Student: What surface does this antibody Fv cover on its target, a VHS domain-containing protein from Flavobacteriia?

Target: MNIELIKTELAQRVEQLVITRQNSKKATMKVVHKVKSWSDKVAETEDLIHKVYHTLHEVLQQNGIHFKNEIEKEGFVSFMEPTVNDLVIKNMAD

Starting design: VH: QVQLQQSGPRLVRPSQTLSLTCAISGDSVSNRFTAWSWIRQSPSRGLEWLGRTARLNRWKNYYAVSVKSRITVNPDTSRNQFTLQLNSVTPEDTALYYCARRDLAGPRSSVFDYWGQGTLVTVSS VL: QSALTQPASVSGSPGQSITISCTGTSSDIGFYDYVSWYQQHPDKAPKVLLYDVSKRPSGVSSRFSGSKSGNTASLTISGLQAEDQADYHCSSLLFNRIFVFGGGTKLTVL

Predicted structure:
Amino acid sequence: MNIELIKTELAQRVEQLVITRQNSKKATMKVVHKVKSWSDKVAETEDLIHKVYHTLHEVLQQNGIHFKNEIEKEGFVSFMEPTVNDLVIKNMAD
Amino acid sequence: QVQLQQSGPRLVRPSQTLSLTCAISGDSVSNRFTAWSWIRQSPSRGLEWLGRTARLNRWKNYYAVSVKSRITVNPDTSRNQFTLQLNSVTPEDTALYYCARRDLAGPRSSVFDYWGQGTLVTVSS
Amino acid sequence: QSALTQPASVSGSPGQSITISCTGTSSDIGFYDYVSWYQQHPDKAPKVLLYDVSKRPSGVSSRFSGSKSGNTASLTISGLQAEDQADYHCSSLLFNRIFVFGGGTKLTVL
């Protein structure tokens, strides 16, 4: 497993995912405000976390990486938690 | 056979802490690669996973984001049980609460194989 | 709101086959093979019927079968019997270790 390749591919796809979401929201929103409420930020963070983990899973599958069991998956997900958290923070810092 | 026996109050006032206990027989709360979970059920939301504690290399807790700021799930190895604490409850926390086991090491690692009997908790002033 | 969509109720006559759907997105049903079904009789805890889309635990009748196509998982009950009258819940285990559930389906046997 090339972990740095996985991290690089994840970071690139998360950035594109965030750009696409922002463009979709702008297309459906009234021209109003840039300031978001605290509850809006919490909901946005939750949604992004889910999507980053889903994207990570896609990247693993596209690179032919499969886990034998739930224990191996839990271990890898725990190992990747700091990377996922950093990506969420970087892509929410507007 | 594994059995999960729940206990705790059925009425809690808003802003207080909901506390439930799940006693385990036929298994050990400290078994590696076993997740001990809380799930609640309401007519409007159906079943909702709240969180778990599990012993992997060490104890790891994981919670649903919707309750993460208010929830704690703790093992109690001396009494062979685990607990739910949910702080600052509102009427929206009214539900039937279940404890449940998931065996991460087994062939059915994606399901809750044993459930407690359920505890209906009403949050009301 | 539940993350997965199930019909609120379905009904059938004894001996019929019925199917209960569970629809989500690529992020919860479409991408994952950790779809499960639980049967819940009144005043009882849920009990596993199917796991990993279509697998049955020992002791579960072969009348219960499961499948998945795209973002929809299905539970099929053949040879419907009176004791099948219960609530049925679908769930999916996501990659980040969380569970999402359907809203539940009440099955009535007429």
């Amino acid at each position: 497993m090339n972990i740095e390749l996985i991290k690089t591919e994840l970071a690139q796809r998360v950035e594109q995912l965030v750009i696409t979401r922002q463009n979709s929201k702008k297309a459906t929103m009234k021209v109003v405000h840039k300031v978001k409420s605290w509850s809006d930020k919490v909901a946005e963070t939750e949604d992004l976390i889910h999507k980053v983990y889903h994207t990570l899973h896609e990247v693993l599958q596209q690179n032919g990486i499969h886990f034998k069991n739930e224990i191996e998956k839990e271990g890898f997900v725990s190992f990747m938690e700091p990377t996922v958290n950093d990506l969420v923070i970087k892509n929410m810092a507007d | 056979q594994v059995q999960l026996q729940q206990s705790g109050p059925r009425l809690v006032r808003p802003s207080q802490t909901l506390s439930l206990t799940c006693a385990i027989s036929g298994d050990s709360v400290s078994n590696r690669f076993t997740a001990w979970s809380w799930i609640r059920q309401s007519p409007s939301r159906g079943l909702e996973w709240l969180g778990r504690t599990a012993r992997l290399n060490r104890w790891k807790n994981y919670y649903a984001v919707s309750v993460k700021s208010r929830i704690t799930v703790n093992p109690d190895t001396s009494r062979n049980q685990f607990t739910l604490q949910l702080n600052s409850v509102t009427p929206e926390d009214t539900a039937l609460y279940y404890c449940a086991r998931r065996d991460l090491a087994g062939p059915r690692s994606s399901v809750f194989d044993y459930w407690g009997q359920g505890t209906l908790v009403t949050v009301s002033s | 709101q539940s993350a997965l969509t199930q019909p609120a109720s379905v009904s059938g006559s004894p001996g019929q086959s019925i199917t209960i759907s569970c629809t989500g997105t690529s992020s919860d049903i479409g991408f994952y093979d950790y779809v499960s079904w639980y049967q819940q009789h009144p005043d009882k805890a849920p009990k596993v019927l199917l796991y990993d889309v279509s697998k049955r635990p020992s002791g579960v009748s072969s009348r219960f079968s499961g499948s998945k196509s795209g973002n929809t998982a299905s539970l099929t009950i053949s040879g419907l019997q009176a004791e099948d009258q219960a609530d049925y819940h679908c769930s999916s285990l996501l990659f980040n270790r969380i569970f999402v559930f359907g809203g539940g389906t009440k099955l009535t046997v007429l």

Tutor: It covers a mostly helical face, roughly target Val42 to Glu81, that mixes glutamates, histidines and hydrophobic residues. Numbering runs sequentially along each chain, not by an antibody scheme. Every structure and outcome here is a model's prediction rather than a measurement.

Student: What happens with light-chain asparagine 96 to phenylalanine and isoleucine 98 to serine?

Tutor: The variant ranks far worse than the starting design, our baseline. Light-chain Asn96 rests against target Tyr53, while light-chain Ile98 only grazes target His50. The variant has no reliable pose, and neither edit can be blamed alone.

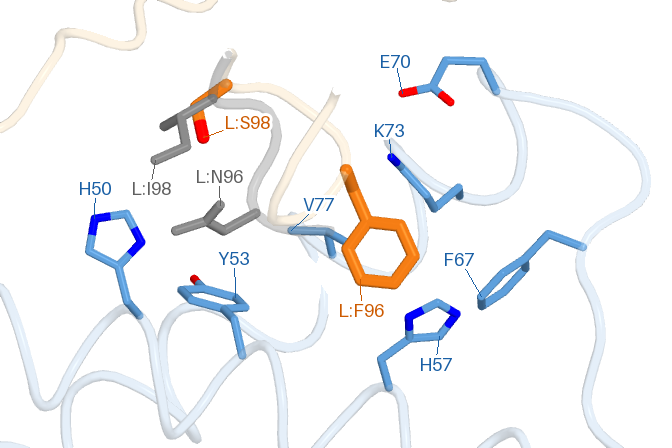
Light-chain asparagine 96 to phenylalanine and isoleucine 98 to serine are overlaid on the baseline pose, with old side chains gray, new ones orange and target residues, including His50 and Tyr53, blue. In every panel, a dashed line is a polar contact in that particular model; the description keeps to bonds found in a majority of the models.

Student: And heavy-chain arginine 102 to aspartate?

Tutor: Predicted affinity decreases sharply. This CDR-H3 arginine forms salt bridges with target Glu70 and Glu74. Aspartate probably turns that attraction into repulsion, and no convincing complex emerges.

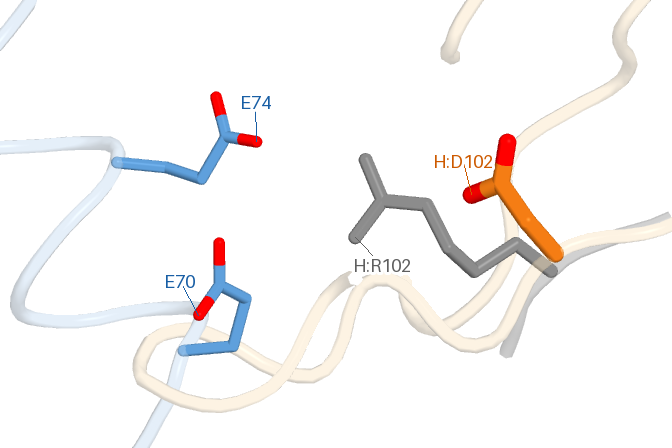
Heavy-chain arginine 102 to aspartate is overlaid on the baseline pose beside target Glu70 and Glu74.

Student: What about light-chain phenylalanine 95 to valine with isoleucine 98 to tyrosine?

Tutor: That ranks far worse, with no dependable pose. Light-chain Phe95, in CDR-L3, nestles among target Tyr53, Leu56, His57, Leu60, Phe67, Lys73 and Val77. Valine may underfill this largely hydrophobic pocket, though the new tyrosine could also hurt.

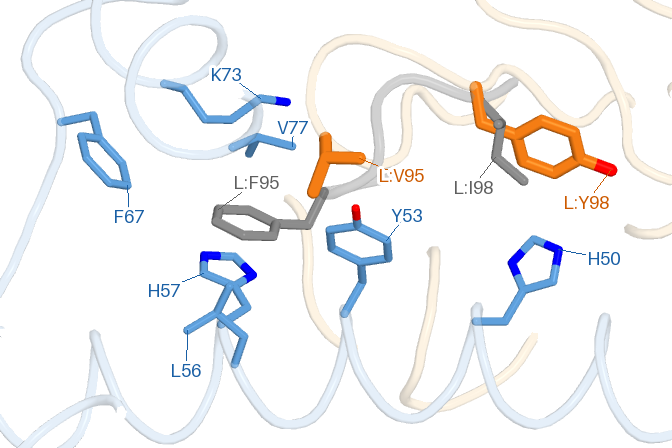
Light-chain phenylalanine 95 to valine and isoleucine 98 to tyrosine are overlaid on the baseline pose near target His50, Leu56 and Phe67.

Student: How about heavy-chain phenylalanine 33 to glutamate with light-chain arginine 97 to leucine?

Tutor: Predicted affinity increases, and both edits enter the baseline. Heavy-chain Glu33 still touches target Ile71. Light-chain Leu97 stays against target Glu74 and Val77 but gives up the salt bridge to target Glu81, which heavy-chain Lys60 takes over. Heavy-chain Leu104 also gains contact with target Ile71. Either edit could be responsible.

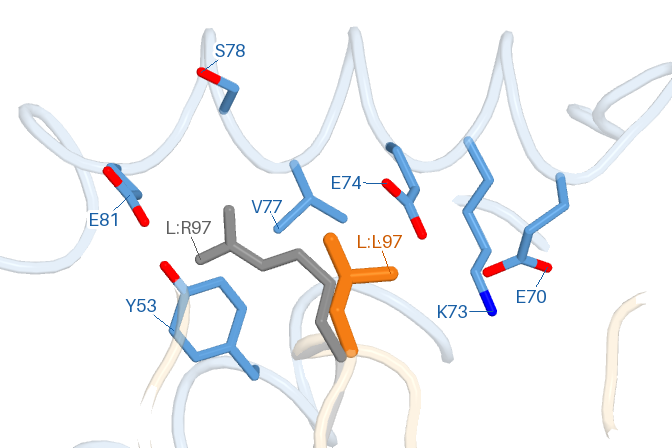
Light-chain arginine 97 to leucine appears with target Glu74, Val77 and Glu81.

Student: And heavy-chain arginine 52 to lysine with light-chain serine 27 to threonine?

Tutor: The pair ranks far worse and cannot be placed confidently. In the baseline, heavy-chain Arg52 makes a salt bridge with target Glu74, and light-chain Ser27 touches target His50 and His54. Lysine keeps the charge, so arginine's shape may matter, or threonine's extra methyl may crowd the histidines.

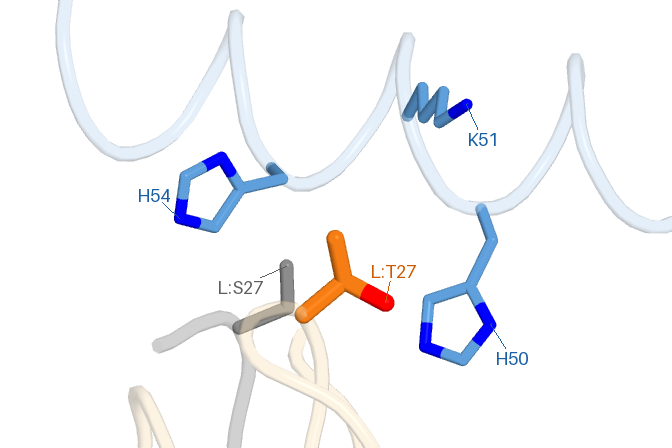
Light-chain serine 27 to threonine is shown beside target His50, Lys51 and His54.

Student: What of heavy-chain arginine 102 to aspartate together with alanine 105 to valine?

Tutor: Predicted affinity decreases greatly, leaving no trustworthy pose. Heavy-chain Ala105 only brushes target Ile71, and valine there does not offset the likely cost of facing target Glu70 and Glu74 with another acid.

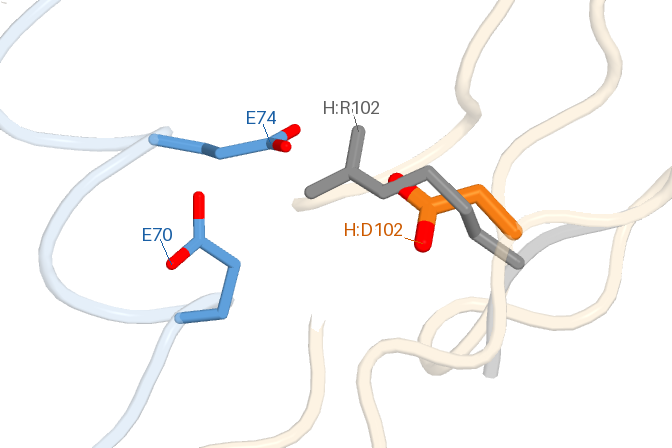
Heavy-chain arginine 102 to aspartate is laid onto the baseline pose near target Glu70 and Glu74.

Student: How does heavy-chain serine 110 to arginine fare with light-chain phenylalanine 31 to tyrosine?

Tutor: It ranks better and becomes the baseline. The serine has no steady contact, whereas heavy-chain Arg110 takes over the salt bridge to target Glu70 from heavy-chain Arg102, despite lying near the positive target Lys73. Light-chain Tyr31 keeps the ring's packing against target His54 and Glu58, but not His57 and Gln61. Extra positive charge plausibly suits the acidic patch, though neither edit is isolated.

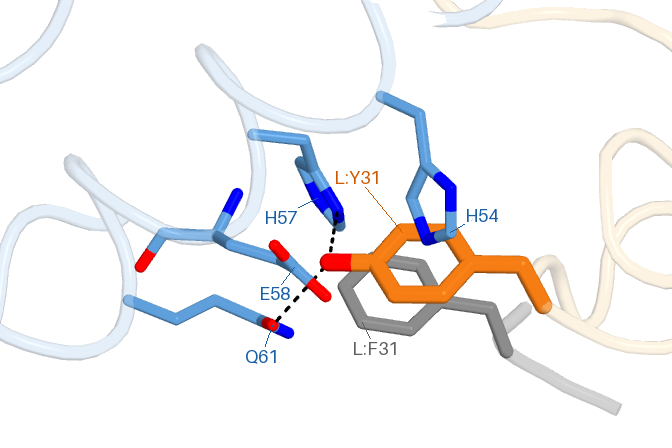
Light-chain phenylalanine 31 to tyrosine appears with target His54, His57, Glu58 and Gln61.

Student: And light-chain leucine 97 to glycine?

Tutor: Predicted affinity increases, so glycine carries forward. Leucine lies against target Glu74 and Val77, while glycine scarcely reaches the glutamate. Heavy-chain Arg102 regains target Glu70, heavy-chain Val65 meets target Thr45, and light-chain Ser27 meets target Lys51, though the heavy-chain Lys60 bridge goes. Removing the side chain may let the Fv settle differently.

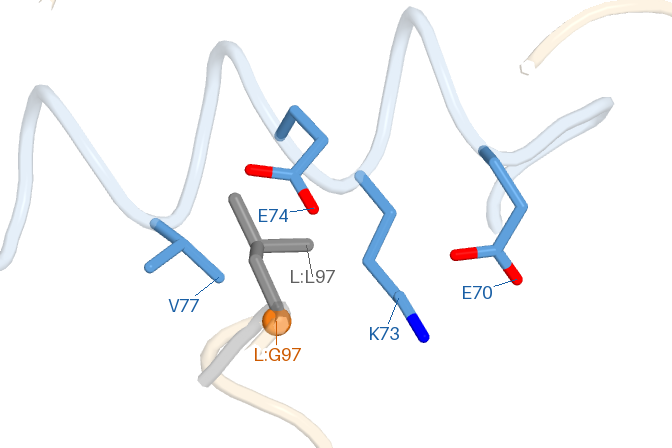
Light-chain leucine 97 to glycine is shown near target Glu74 and Val77.

Student: What does light-chain leucine 93 to tryptophan do?

Tutor: It ranks far worse. The leucine only skims target Glu70 and Lys73, and with tryptophan no reliable pose remains. The double ring may be too bulky for this charged spot.

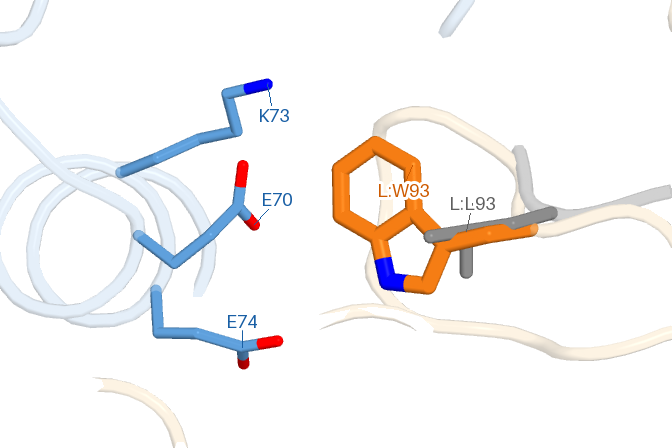
Light-chain leucine 93 to tryptophan appears beside target Glu70, Lys73 and Glu74.

Student: And light-chain tyrosine 31 to arginine?

Tutor: Predicted affinity decreases steeply. In the current baseline, this CDR-L1 tyrosine lies against target His54, His57 and Glu58 and hydrogen-bonds to target His57 and Gln61. Arginine trades that for a salt bridge with target Glu58. Neither the bridge nor new histidine contacts from light-chain Tyr32 seem to compensate.

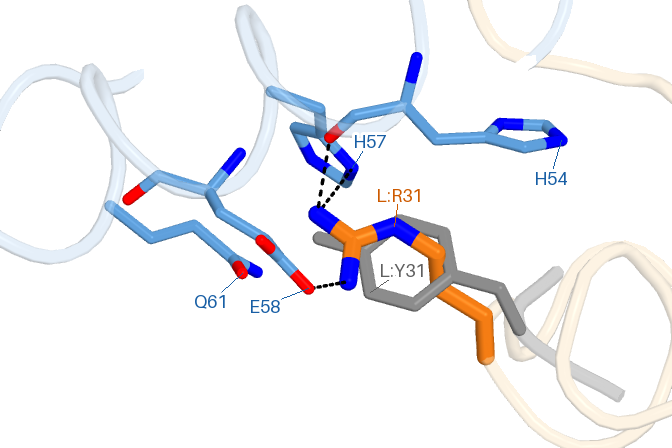
Light-chain tyrosine 31 to arginine is shown with target His54, His57 and Glu58.

Student: What about light-chain tyrosine 31 to threonine?

Tutor: This also ranks far worse. Threonine touches and hydrogen-bonds to target His54 but lacks the ring's other contacts, and light-chain Ser27 loses its hydrogen bond to that histidine. Those losses may contribute.

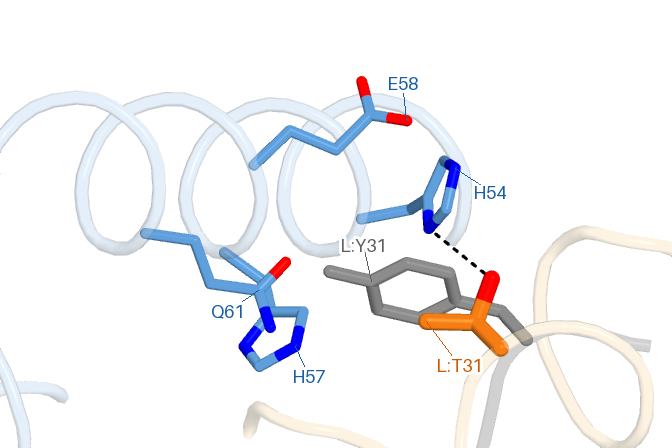
Light-chain tyrosine 31 to threonine appears near target His54 and His57.

Student: How about heavy-chain leucine 56 to arginine with light-chain asparagine 96 to tryptophan?

Tutor: There is a large decrease in predicted affinity. Heavy-chain Arg56 meets target Ile71 more firmly than leucine does, and light-chain Trp96 reaches target His50 as well as Tyr53. However, heavy-chain framework residues Tyr62 and Val65 lose target Glu81 and Thr45, respectively. Local gains may come at the cost of the wider fit.

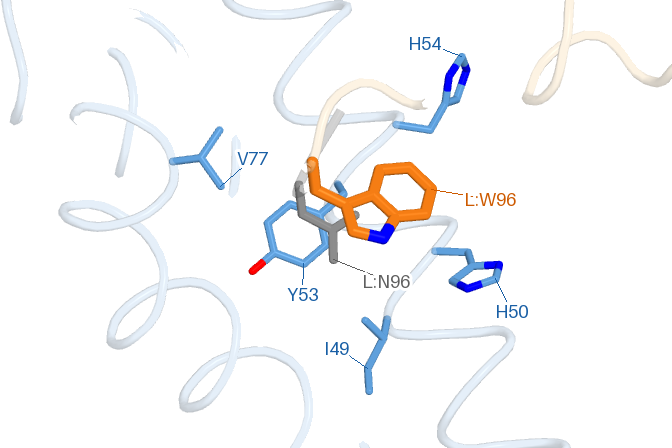
Light-chain asparagine 96 to tryptophan is shown beside target His50 and Tyr53.

Student: And light-chain phenylalanine 95 to serine?

Tutor: The variant ranks far worse and has no credible pose. A small polar serine presumably leaves the pocket around target Leu56, Leu60, Phe67 and Val77 empty. Here the loss of the ring is isolated.

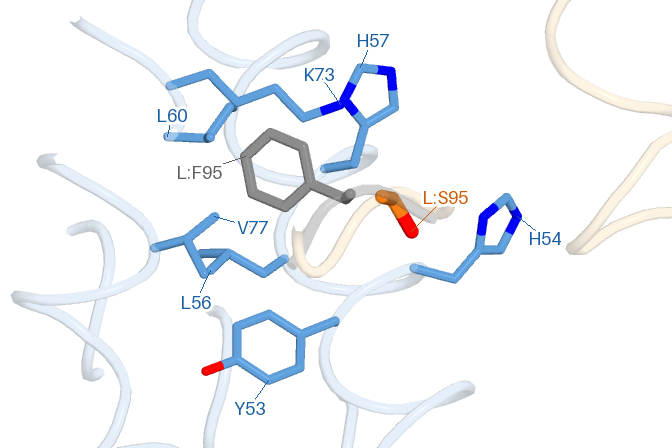
Light-chain phenylalanine 95 to serine appears among target Leu56, Leu60 and Val77.

Student: What follows from light-chain asparagine 96 to threonine?

Tutor: Predicted affinity decreases markedly. Both side chains touch target Tyr53, so the local contact does not explain it. Heavy-chain Tyr62 loses target Glu81, and heavy-chain Val65 loses target Thr45 and Glu46, suggesting that the whole Fv shifts.

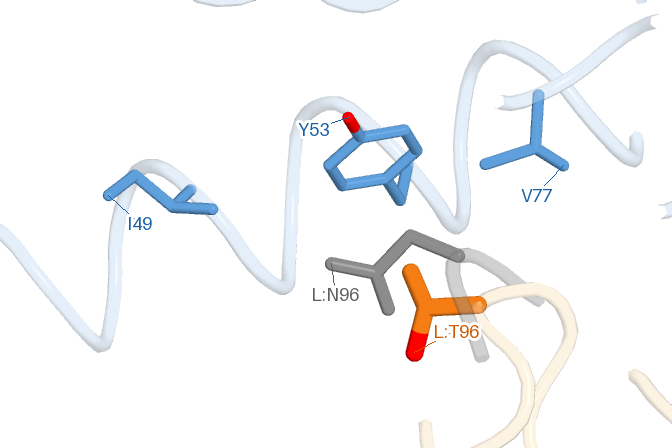
Light-chain asparagine 96 to threonine is shown with target Ile49, Tyr53 and Val77.

Student: And light-chain tyrosine 31 to glycine?

Tutor: It ranks better and joins the baseline. Glycine gives up the ring's contacts and merely grazes target His54 and His57. Light-chain Tyr32 now lies against both, and heavy-chain Lys60 again bridges to target Glu81. Yet light-chain Tyr32 also reaches those histidines in the arginine variant, so contacts do not fully explain the gain. Glycine's backbone freedom may help.

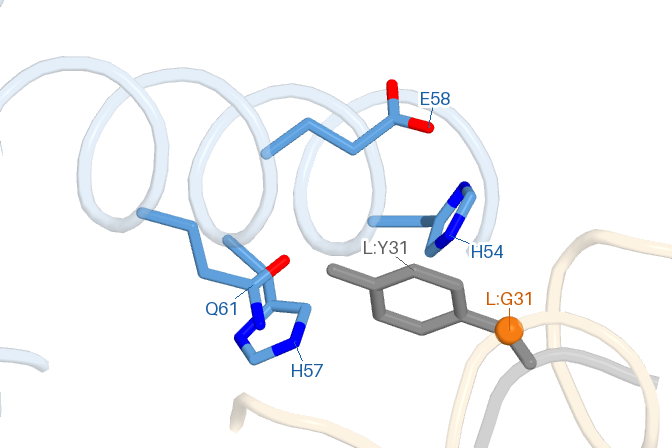
Light-chain tyrosine 31 to glycine appears beside target His54 and His57.

Student: What about light-chain leucine 94 to phenylalanine with phenylalanine 95 to methionine?

Tutor: Predicted affinity decreases. Light-chain Phe94 touches target His50, as leucine does. Light-chain Met95 keeps most of the pocket contacts but misses target Phe67. A flexible chain may fill the space less well than a ring, though either edit could contribute.

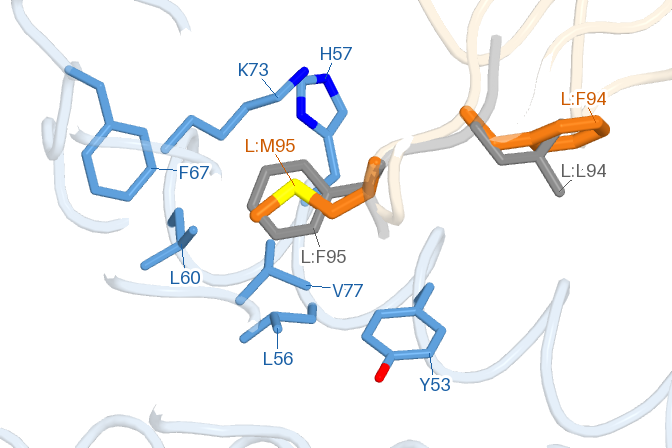
Light-chain leucine 94 to phenylalanine and phenylalanine 95 to methionine are shown with target Leu56, Leu60 and Phe67.

Student: And heavy-chain alanine 54 to leucine with light-chain leucine 93 to tyrosine?

Tutor: That variant ranks better, and both edits are kept. Heavy-chain Leu54 reaches target Glu74, where alanine has no stable contact. Light-chain Tyr93 replaces a glancing touch with packing against target Glu70 and hydrogen bonds to target Glu70, Lys73 and Glu74. Its hydroxyl can both donate and accept, which plausibly suits these mixed charges, but the credit cannot be divided.

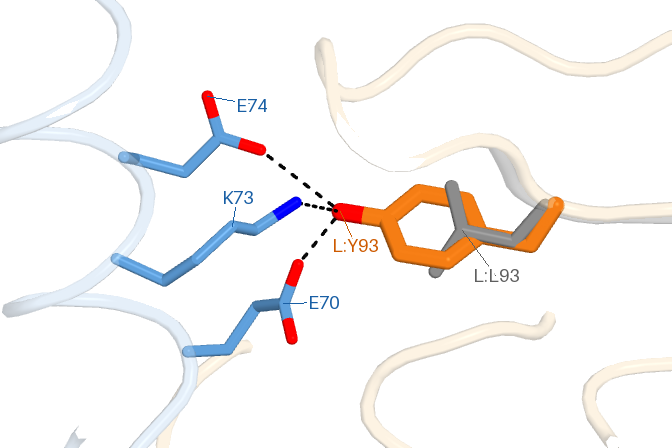
Light-chain leucine 93 to tyrosine appears with target Glu70, Lys73 and Glu74.

Student: What about heavy-chain arginine 52 to histidine with light-chain tyrosine 93 to tryptophan?

Tutor: Predicted affinity decreases sharply. Heavy-chain His52 loses the salt bridge to target Glu74 and makes no lasting contact. Light-chain Trp93 touches target Glu70 and Lys73 but hydrogen-bonds only to the glutamate. Each edit takes a polar partner from target Glu74, which may explain the drop.

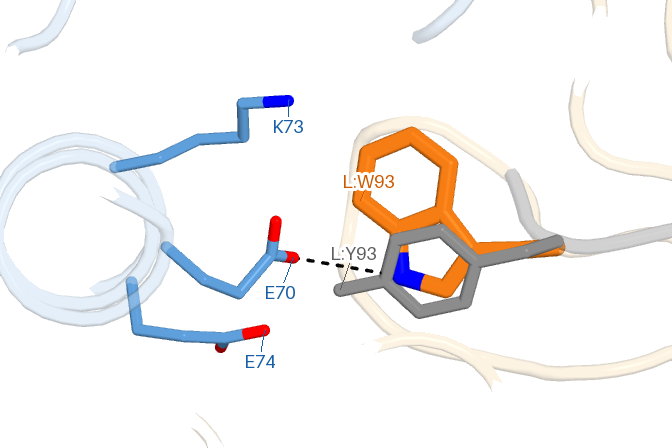
Light-chain tyrosine 93 to tryptophan is shown beside target Glu70, Lys73 and Glu74.

Student: Which design ranks best overall?

Tutor: The current baseline, which ranks far better than the start and has a confidently predicted interface. It carries heavy-chain Glu33, Leu54 and Arg110, with light-chain Gly31, Tyr93 and Gly97.

Final design: VH: QVQLQQSGPRLVRPSQTLSLTCAISGDSVSNRETAWSWIRQSPSRGLEWLGRTLRLNRWKNYYAVSVKSRITVNPDTSRNQFTLQLNSVTPEDTALYYCARRDLAGPRSRVFDYWGQGTLVTVSS VL: QSALTQPASVSGSPGQSITISCTGTSSDIGGYDYVSWYQQHPDKAPKVLLYDVSKRPSGVSSRFSGSKSGNTASLTISGLQAEDQADYHCSSYLFNGIFVFGGGTKLTVL

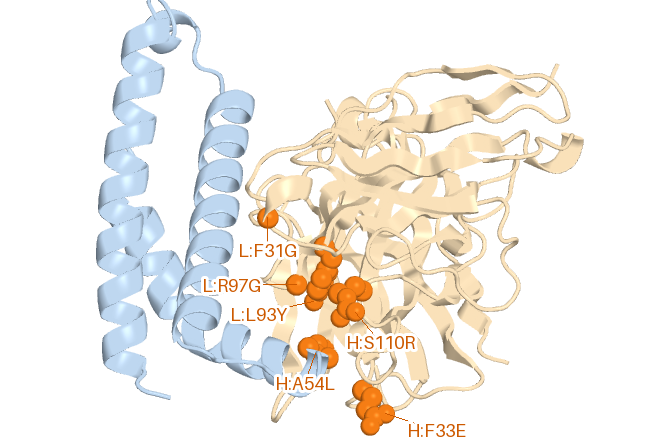
The whole final complex shows the target in pale blue and the binder in pale orange, with side chains that differ from the start as orange spheres.

Student: So what does this target want from a binder?

Tutor: The predictions favor an aromatic anchor, light-chain Phe95, in the pocket lined by target Leu56, Leu60, Phe67 and Val77. They also favor arginines at the acidic patch: heavy-chain Arg52 and Arg102 on target Glu74, and heavy-chain Arg110 on target Glu70. Hydrogen bonds from light-chain Tyr93 and packing from heavy-chain Leu54 complete that patch, although their benefit is seen only as a pair.

On the light chain, the predictions prefer glycine at positions 31 and 97, with the Gly31 backbone hydrogen-bonding to target His54 in the final model, and asparagine at 96 against target Tyr53. They disfavor an acid at heavy-chain 102 and, on the light chain, a small residue at 95, tryptophan at 93, and arginine or threonine at 31. Replacing heavy-chain Arg52 also looks risky, though that evidence comes only from paired edits.